# A nanobody against the UPF0102 protein AMJ80_09930

The target, the bacterial UPF0102 protein AMJ80_09930: MKKSTGNRGEKLACKYIKKHAMKILETNYRALRGEIDIIAQEDCRIVFIEVKTNNAGSGVPPELRVNPAKQRQIGKIAQAYLQKTGKYGIDCRFDVIGVILHDKGKHEITHIRDAFWLQGNI

The starting nanobody: QVKLQESGGGLVQPGGSLRLSCASSVPISSLNNMGWYRQAPGKQRELVAGIGYGGGTKYADSVKGRFTISRDDAKNTVFLQMNSLTTEDTAVYYCNARIITRMSDKDYWGQGTQVTVSS

Predicted starting complex, target first:
């Protein structure tokens, strides 16, 4: 149930990203016992994207604020990606996409650009 | 509603220092990001320095090594220490606070404080 909801939300986020002048580089990128939902490129910048999805019937929209522990985890995985792909010194950004799923395939998307920054530019 | 009050701007000679303060009407621990933007005449507003909920920071390339952002949660205040100032740093400096909640992303701005670097 929640995996199916998450899969639907991530597919919708990918469609959103393509419509907004970004190129998807990876989905569900795994490293260091963790995952980044979407890695995209906007101009000369790499964008690491966390997708948060809820059904409208839950009555509670997704929490788009990323806690510090999750920020650190995403940061480590992002660093591993940049090292693996040789993209040293490239400008990076961390975004959140919130998705609310409604009945009959309808949905709402909120895109939080530059949602958090990492401690230290390592 | 978040209210932000800047202070510490003024006239300074090249090479000098200033410390900007931004006091928040709410606990800054409840805010997602706080930071400083600046706008010189005829130019777009640009991020100077920011500090986030998780303690992460971001600096414009033009100020790295010269400016330092910090926060004092007990005083609900964010500071910008500005060292080795040049005439290129002349601008109005705006404090910004950002709240990210459930499907909401709102920015709050201070009135701005003038920084003028001139002999």
């Amino acid at each position: 149930m929640k995996k199916s909801t998450g899969n639907r939300g991530e597919k919708l986020a990918c469609k959103y990203i393509k419509k907004h002048a970004m190129k998807i580089l990876e989905t569900n990128y795994r490293a260091l016992r963790g995952e980044i939902d979407i890695i995209a490129q906007e101009d000369c910048r790499i964008v690491f994207i966390e997708v948060k999805t809820n059904n409208a019937g839950s009555g509670v929209p997704p929490e788009l604020r990323v806690n510090p522990a999750k920020q650190r985890q995403i940061g480590k995985i992002a660093q591993a990606y940049l090292q693996k792909t040789g993209k040293y010194g490239i400008d990076c950004r961390f975004d959140v996409i919130g998705v609310i799923l409604h009945d009959k395939g309808k949905h709402e998307i909120t895109h939080i650009r530059d949602a958090f920054w990492l401690q230290g530019n390592i | 509603q978040v209210k932000l009050q800047e202070s510490g701007g003024g006239l300074v000679q090249p090479g000098g220092s200033l410390r900007l303060s931004c006091a928040s009407s709410v606990p800054i621990s409840s805010l997602n990001n706080m930071g400083w933007y600046r706008q010189a005449p005829g130019k777009q507003r640009e991020l100077v320095a920011g500090i986030g909920y998780g303690g992460g920071t971001k600096y414009a390339d033009s100020v790295k090594g010269r400016f330092t952002i910090s926060r004092d949660d007990a005083k609900n205040t964010v500071f910008l220490q500005m060292n080795s100032l040049t005439t290129e740093d002349t601008a109005v400096y705006y404090c910004n606070a950002r709240i990210i909640t459930r499907m909401s992303d709102k920015d709050y701005w201070g009135q701005g404080t003038q920084v003028t670097v001139s002999s």

The site joins two target segments, roughly Val60 to Pro68 and Thr110 to Leu118, with residues numbered sequentially along each chain. The nanobody's CDR1 and CDR2 loops reach the target's Arg65 and Trp117, while CDR3 lies against a hydrophobic patch around its Leu64 and Ile112.

All structures and outcomes here come from computation, not from experiment. Each design applies a set of edits to the template, the best nanobody so far, and is compared with it.

## CDR2 and the hydrophobic patch

The first design combines Ile51 to Gly, Tyr53 to Trp, Lys58 to Arg and Ile100 to Val, and is predicted to destabilize the complex greatly. Trp53 spreads across the target's Arg65 to Pro68, Arg58 keeps the salt bridge to its Asp114, and Val100 loses touch with its Ala115. These modest shifts do not explain the loss, although glycine at 51 may loosen the base of CDR2.

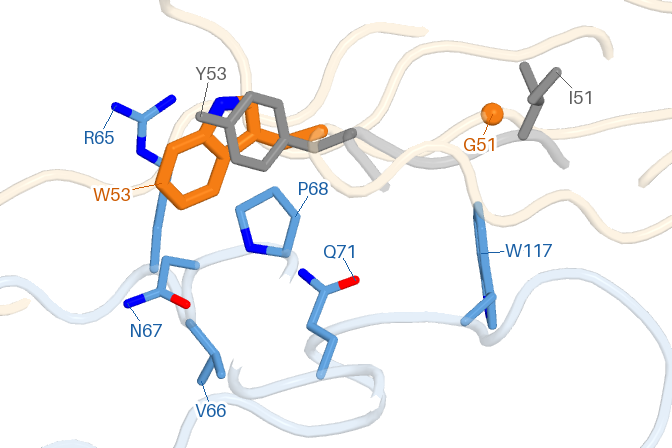
Tyr53 to Trp and Ile51 to Gly near target Arg65, Pro68 and Trp117, with old side chains gray, new ones orange and target residues blue. These views use one predicted model apiece and draw its polar contacts as dashes; the description keeps to bonds found in a majority of the models.

If Asn32 to Asp and Gly52 to Val are tested together, they should come out far behind the template. The original residues only graze the target's Arg65 and Trp117, respectively, yet the variant cannot be placed reliably. A branched side chain may fit poorly at 52.

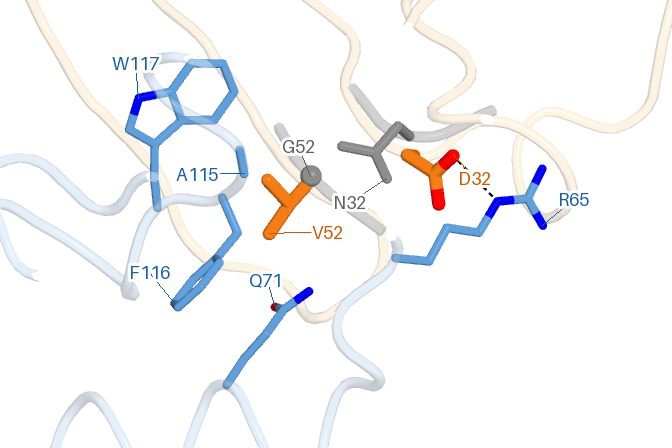
Asn32 to Asp and Gly52 to Val beside target Arg65, Ala115 and Trp117.

According to the model, Ser30 to Tyr, Gly55 to Ser and Met103 to Glu probably lower affinity. Met103 rests on the target's Pro62, Leu64, Gly98, Ile100 and Thr110, a largely nonpolar surface likely to be unwelcoming to a carboxylate, and Glu103 finds no lasting partner. Ser55 adds a backbone hydrogen bond to the target's Gln119, while Tyr30 stays peripheral.

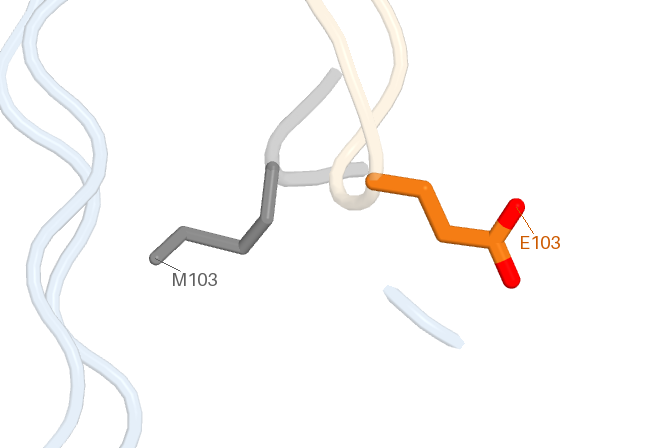
Met103 to Glu, with the old binder overlaid on the new pose and no target residue near enough to draw.

Gly52 to Thr, Gly56 to Ser and Ile100 to Val strongly destabilize the modelled complex, leaving no dependable pose. Both glycines lie near the target's Trp117, and a branched residue at 52 is again a suspect.

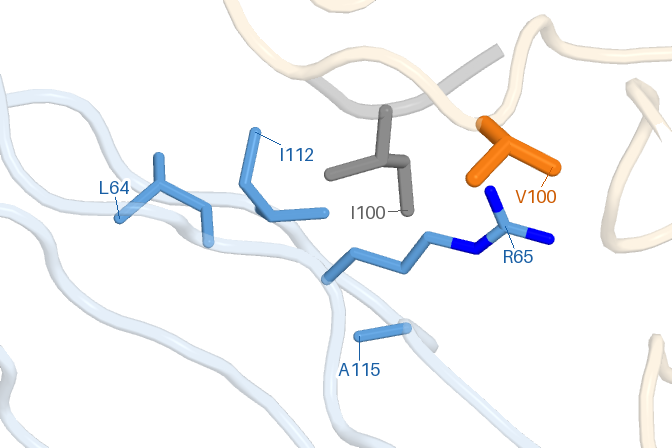
Ile100 to Val, overlaid on the earlier pose, near target Leu64, Ile112 and Ala115.

A design with Tyr53 to Ala and Arg102 to Thr is expected to trail the template. Alanine gives up the ring's contact with the target's Arg65 and Pro68. Threonine still touches the target's Glu63, but cannot keep arginine's salt bridge to it and loses the hydrogen bond to the Pro61 backbone. Either truncation could be responsible.

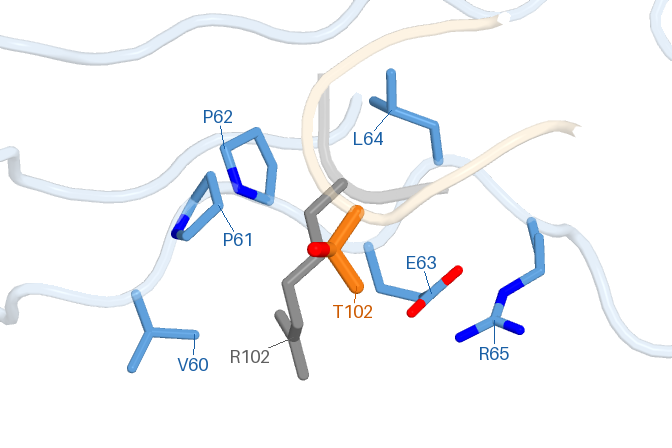
Arg102 to Thr alongside the target segment from Val60 to Arg65.

Gly52 to Asp, Ile100 to Val and Met103 to Trp lower the predicted affinity. Asp52 lies against the target's Trp117 and hydrogen-bonds to its backbone, so a side chain can be accommodated here. In CDR3, however, Trp103 abandons methionine's broad contact and Val100 holds only the target's Ile112, which may leave the hydrophobic patch underoccupied.

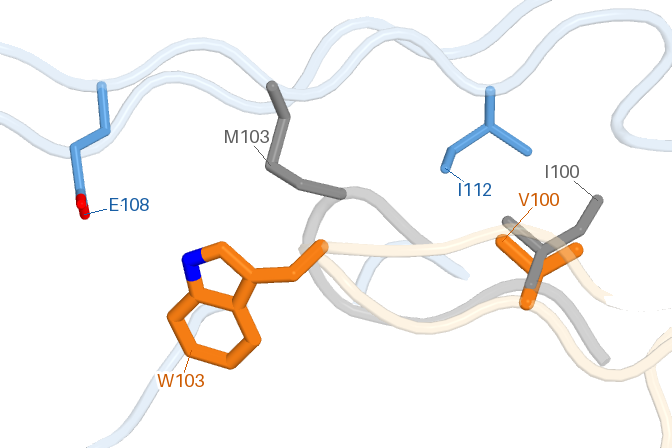
Met103 to Trp and Ile100 to Val near target Glu108 and Ile112, with the old binder overlaid on the new pose.

Tyr53 to Asn with Asp105 to Thr destabilizes the computed complex. Thr105 keeps the contact with the target's Ile112, but the short Asn53 leaves its Arg65 and Pro68. The nanobody's Lys58 also comes close to the target's like-charged Arg45. Both effects accompanied Ala53 too, suggesting that the ring helps orient the nanobody.

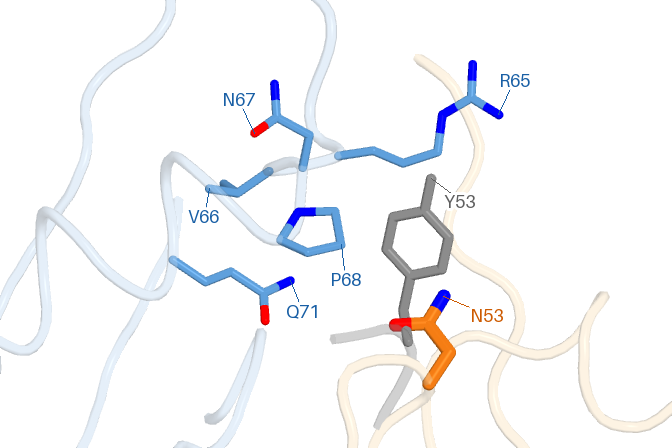
Tyr53 to Asn near target Arg65, Pro68 and Gln71.

## CDR1 and the surface around target Ala115

If Asn32 to Trp and Met103 to Phe are tested, they should come out ahead of the template. Where asparagine merely brushed the target's Arg65, Trp32 nestles against its Leu64, Arg65, Ile112 and Ala115 and hydrogen-bonds to the Ala115 backbone. An indole suits such a site, offering a broad nonpolar face and a hydrogen-bond donor.

Phe103 gives up methionine's contacts, so Trp32 is the likelier contributor, though neither edit is tried alone. The nanobody's Tyr53 also trades contact with the target's Pro68 for hydrogen bonds to its Gln71 and Val66 backbone. This design becomes the template.

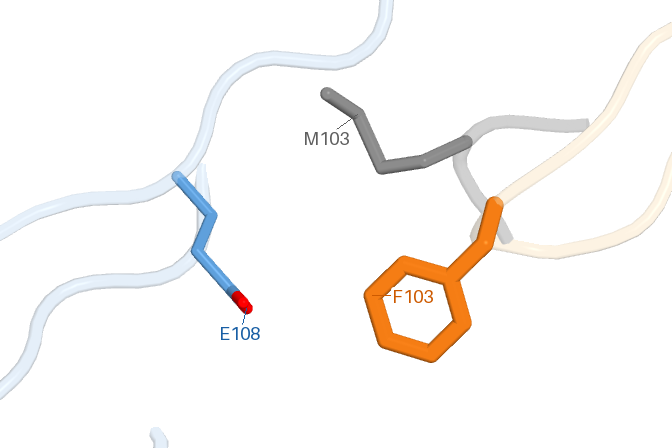
Met103 to Phe near target Glu108, with the old binder overlaid on the new pose.

In the model, Asn33 to Gly and Ile51 to Pro probably cut affinity sharply, and no convincing pose emerges. Glycine removes a side chain that leans on the target's Trp117, while proline may distort the strand leading into CDR2.

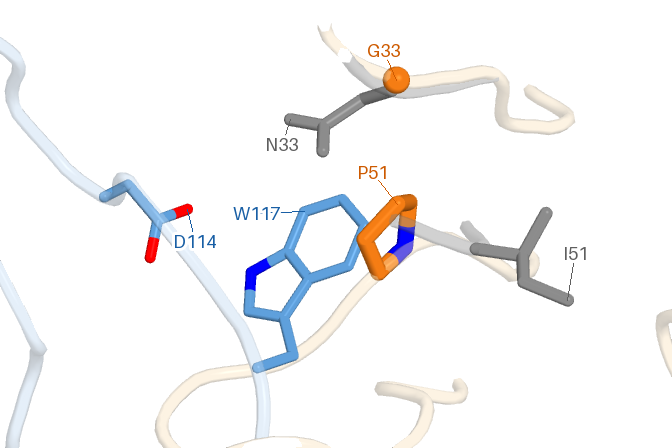
Asn33 to Gly and Ile51 to Pro, overlaid on the earlier pose, near target Asp114 and Trp117.

Gly55 to His, Ile100 to Val and Ser104 to Arg are predicted to stabilize the complex. His55 forms a backbone hydrogen bond to the target's Gln119, as Ser55 did in a losing design, and Arg104 has no steady partner, so the contacts only partly explain the gain. Val100 keeps its hold on the target's Ile112. With Trp32 covering the target's Leu64, the smaller side chain may now suffice. All three edits enter the template.

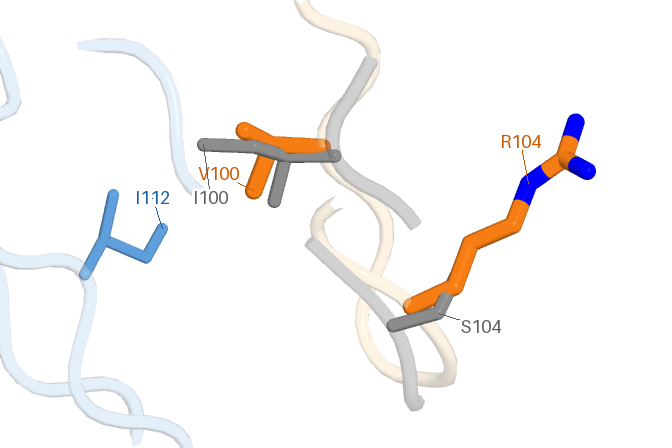
Ile100 to Val and Ser104 to Arg, shown with target Ile112.

## The polar contacts of the three loops

A design with Ser29 to Asp and Arg98 to Ser should fall far behind the template. Asp29 preserves the backbone hydrogen bond to the target's Arg65, but Ser98 loses arginine's bonds to the backbone of its Arg113 and Asp114. The long, donor-rich side chain is probably the main loss. The nanobody's Arg102 also loses a salt bridge that the template makes to the target's Glu108.

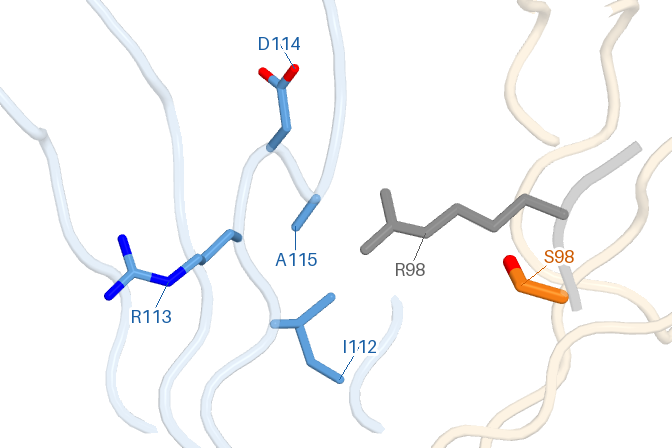
Arg98 to Ser beside the target segment from Ile112 to Ala115.

Gly52 to Asp, Gly54 to Ser and Asp105 to Glu reduce the modelled affinity. Asp52 again bonds to the target's Trp117 backbone, Ser54 bonds to its Gln71, and Glu105 only skims its His111 to Arg113. The new bonds do not account for a decline, though stripping water from Asp52 may cost more than its bond returns.

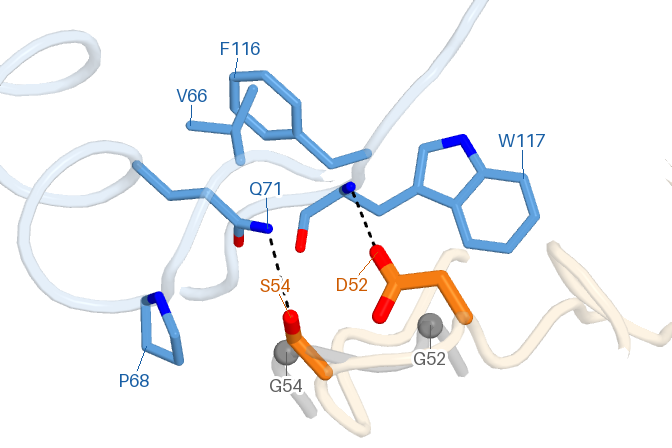
Gly54 to Ser and Gly52 to Asp near target Pro68, Gln71 and Trp117.

Tyr53 to Phe, Gly56 to Asp and Asp105 to Ile are computed to destabilize the complex severely. Phe53 still lies against the target's Arg65 but, lacking a hydroxyl, loses the bonds to its Val66 and Gln71. Asp56 gains contact with the target's Phe116 and Trp117, and Ile105 with its Thr110 and Ile112. Meanwhile the salt bridges from the nanobody's Lys58 and Arg102 vanish, so added packing apparently fails to repay the polar losses.

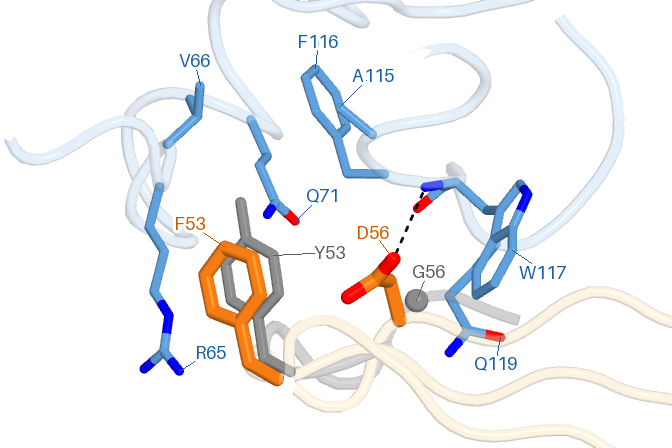
Tyr53 to Phe and Gly56 to Asp near target Val66, Gln71 and Trp117.

If tested, Tyr53 to Gln with Arg102 to Asn should finish far behind the template. Gln53 touches the target's Arg65 but reproduces neither of tyrosine's hydrogen bonds. Asn102 loses both the salt bridge to the target's Glu108 and the contact with the target's Ile100. Polarity alone seems a poor substitute for reach and shape.

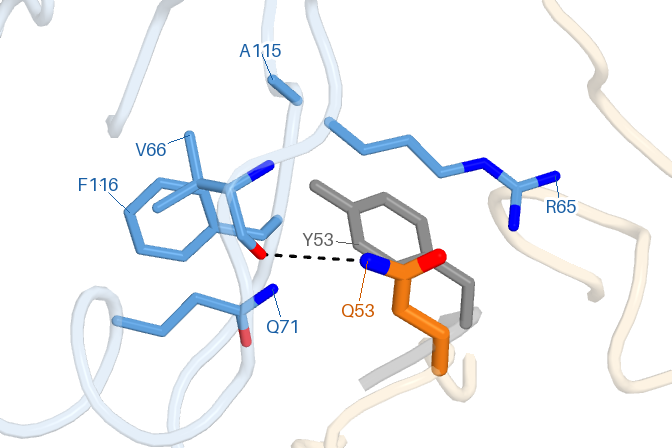
Tyr53 to Gln near target Arg65, Val66 and Gln71.

## The loops facing target Arg65 and Trp117

The model indicates that Ser30 to Thr, Asn33 to Tyr and Ile51 to Leu probably lower affinity a great deal, with no reliable pose. In the template, Ser30 makes a backbone bond to the target's Arg65 and Asn33 sits against its Trp117. Tyrosine may be too bulky for that space, though the other edits cannot be cleared.

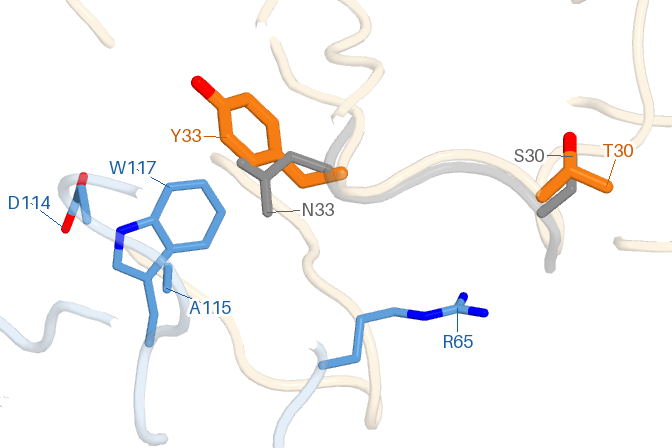
Asn33 to Tyr and Ser30 to Thr near target Arg65 and Trp117.

Leu31 to Arg, Tyr53 to Trp and Gly56 to Asn heavily destabilize the predicted complex, whose arrangement becomes uncertain. Leu31 makes a backbone bond to the target's Arg65, where a second positive charge could be unfavorable. Tryptophan also lacks the hydroxyl that Tyr53 offers the target's Val66 and Gln71.

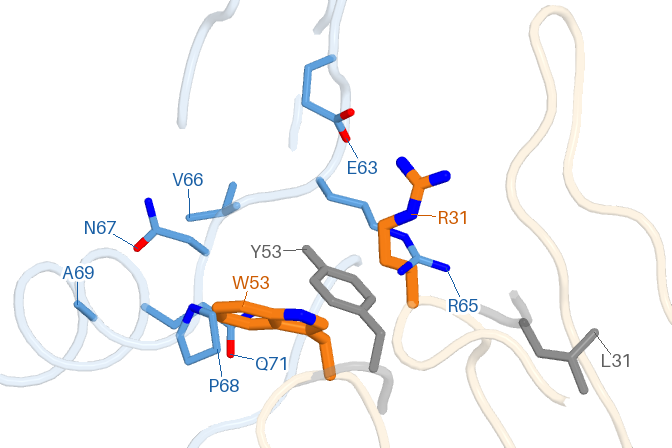
Tyr53 to Trp and Leu31 to Arg, overlaid on the earlier pose, near target Arg65, Val66 and Gln71.

Ser29 to Pro, Trp32 to Val and Gly54 to Glu are expected to land far behind the template, again without a trustworthy pose. Valine can supply neither the indole's broad contact nor its donor group, while proline may disturb the backbone where Ser29 bonds to the target's Arg65.

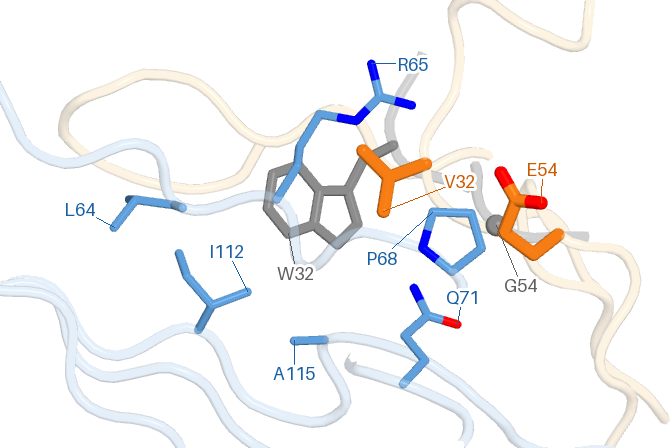
Trp32 to Val and Gly54 to Glu near target Leu64, Arg65, Gln71 and Ala115.

Asn33 to Ser, Gly54 to Ser, Ile99 to Glu and Lys106 to Tyr probably boost affinity, according to the model. Ser33 retains contact with the target's Trp117, while Ser54 settles against its Pro68 and hydrogen-bonds to its Gln71. Glu99 and Tyr106 make no lasting target contact. Ser54 is a plausible contributor, but it also appeared in a losing design, so the gain belongs to the set. All four edits are kept.

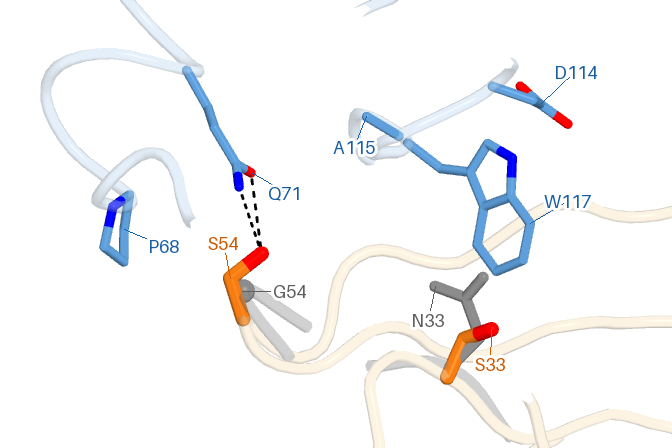
Gly54 to Ser and Asn33 to Ser near target Pro68, Gln71 and Trp117.

## The interface as a whole

That last design is the best overall, predicted to be far better than the starting nanobody and to have a confidently modelled interface. Its sequence is: QVKLQESGGGLVQPGGSLRLSCASSVPISSLWSMGWYRQAPGKQRELVAGIGYSHGTKYADSVKGRFTISRDDAKNTVFLQMNSLTTEDTAVYYCNAREVTRFRDYDYWGQGTQVTVSS

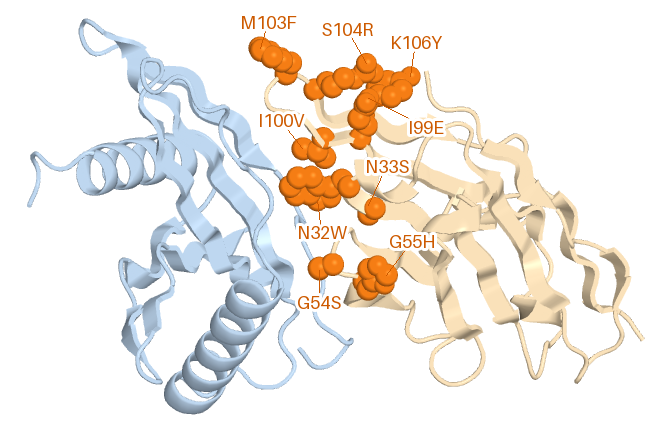
The final complex, with the target pale blue, the nanobody pale orange and side chains that differ from the start as orange spheres.

The predictions favor a large aromatic donor, Trp32, on the target's Leu64, Arg65, Ile112 and Ala115, with the nanobody's Val100 covering Ile112 alongside it. They favor a CDR1 backbone that bonds to the target's Arg65, a ring and hydroxyl at 53 for its Arg65, Val66 and Gln71, and small polar residues at 33 and 54. Long basic side chains complete the interface: Lys58 pairs with the target's Asp114, Arg102 with its Glu108, and Arg98 with its Arg113 and Asp114 backbone.

Because the edits come in groups, the cautions are inferences. The predictions argue against replacing Tyr53, shrinking Trp32, shortening Arg98 or Arg102, and putting glycine or a bulky ring at 33. Every design that alters Ile51, Gly52, Gly56 or Asp105 also fares worse, even when it adds contacts, so these are best left as they are.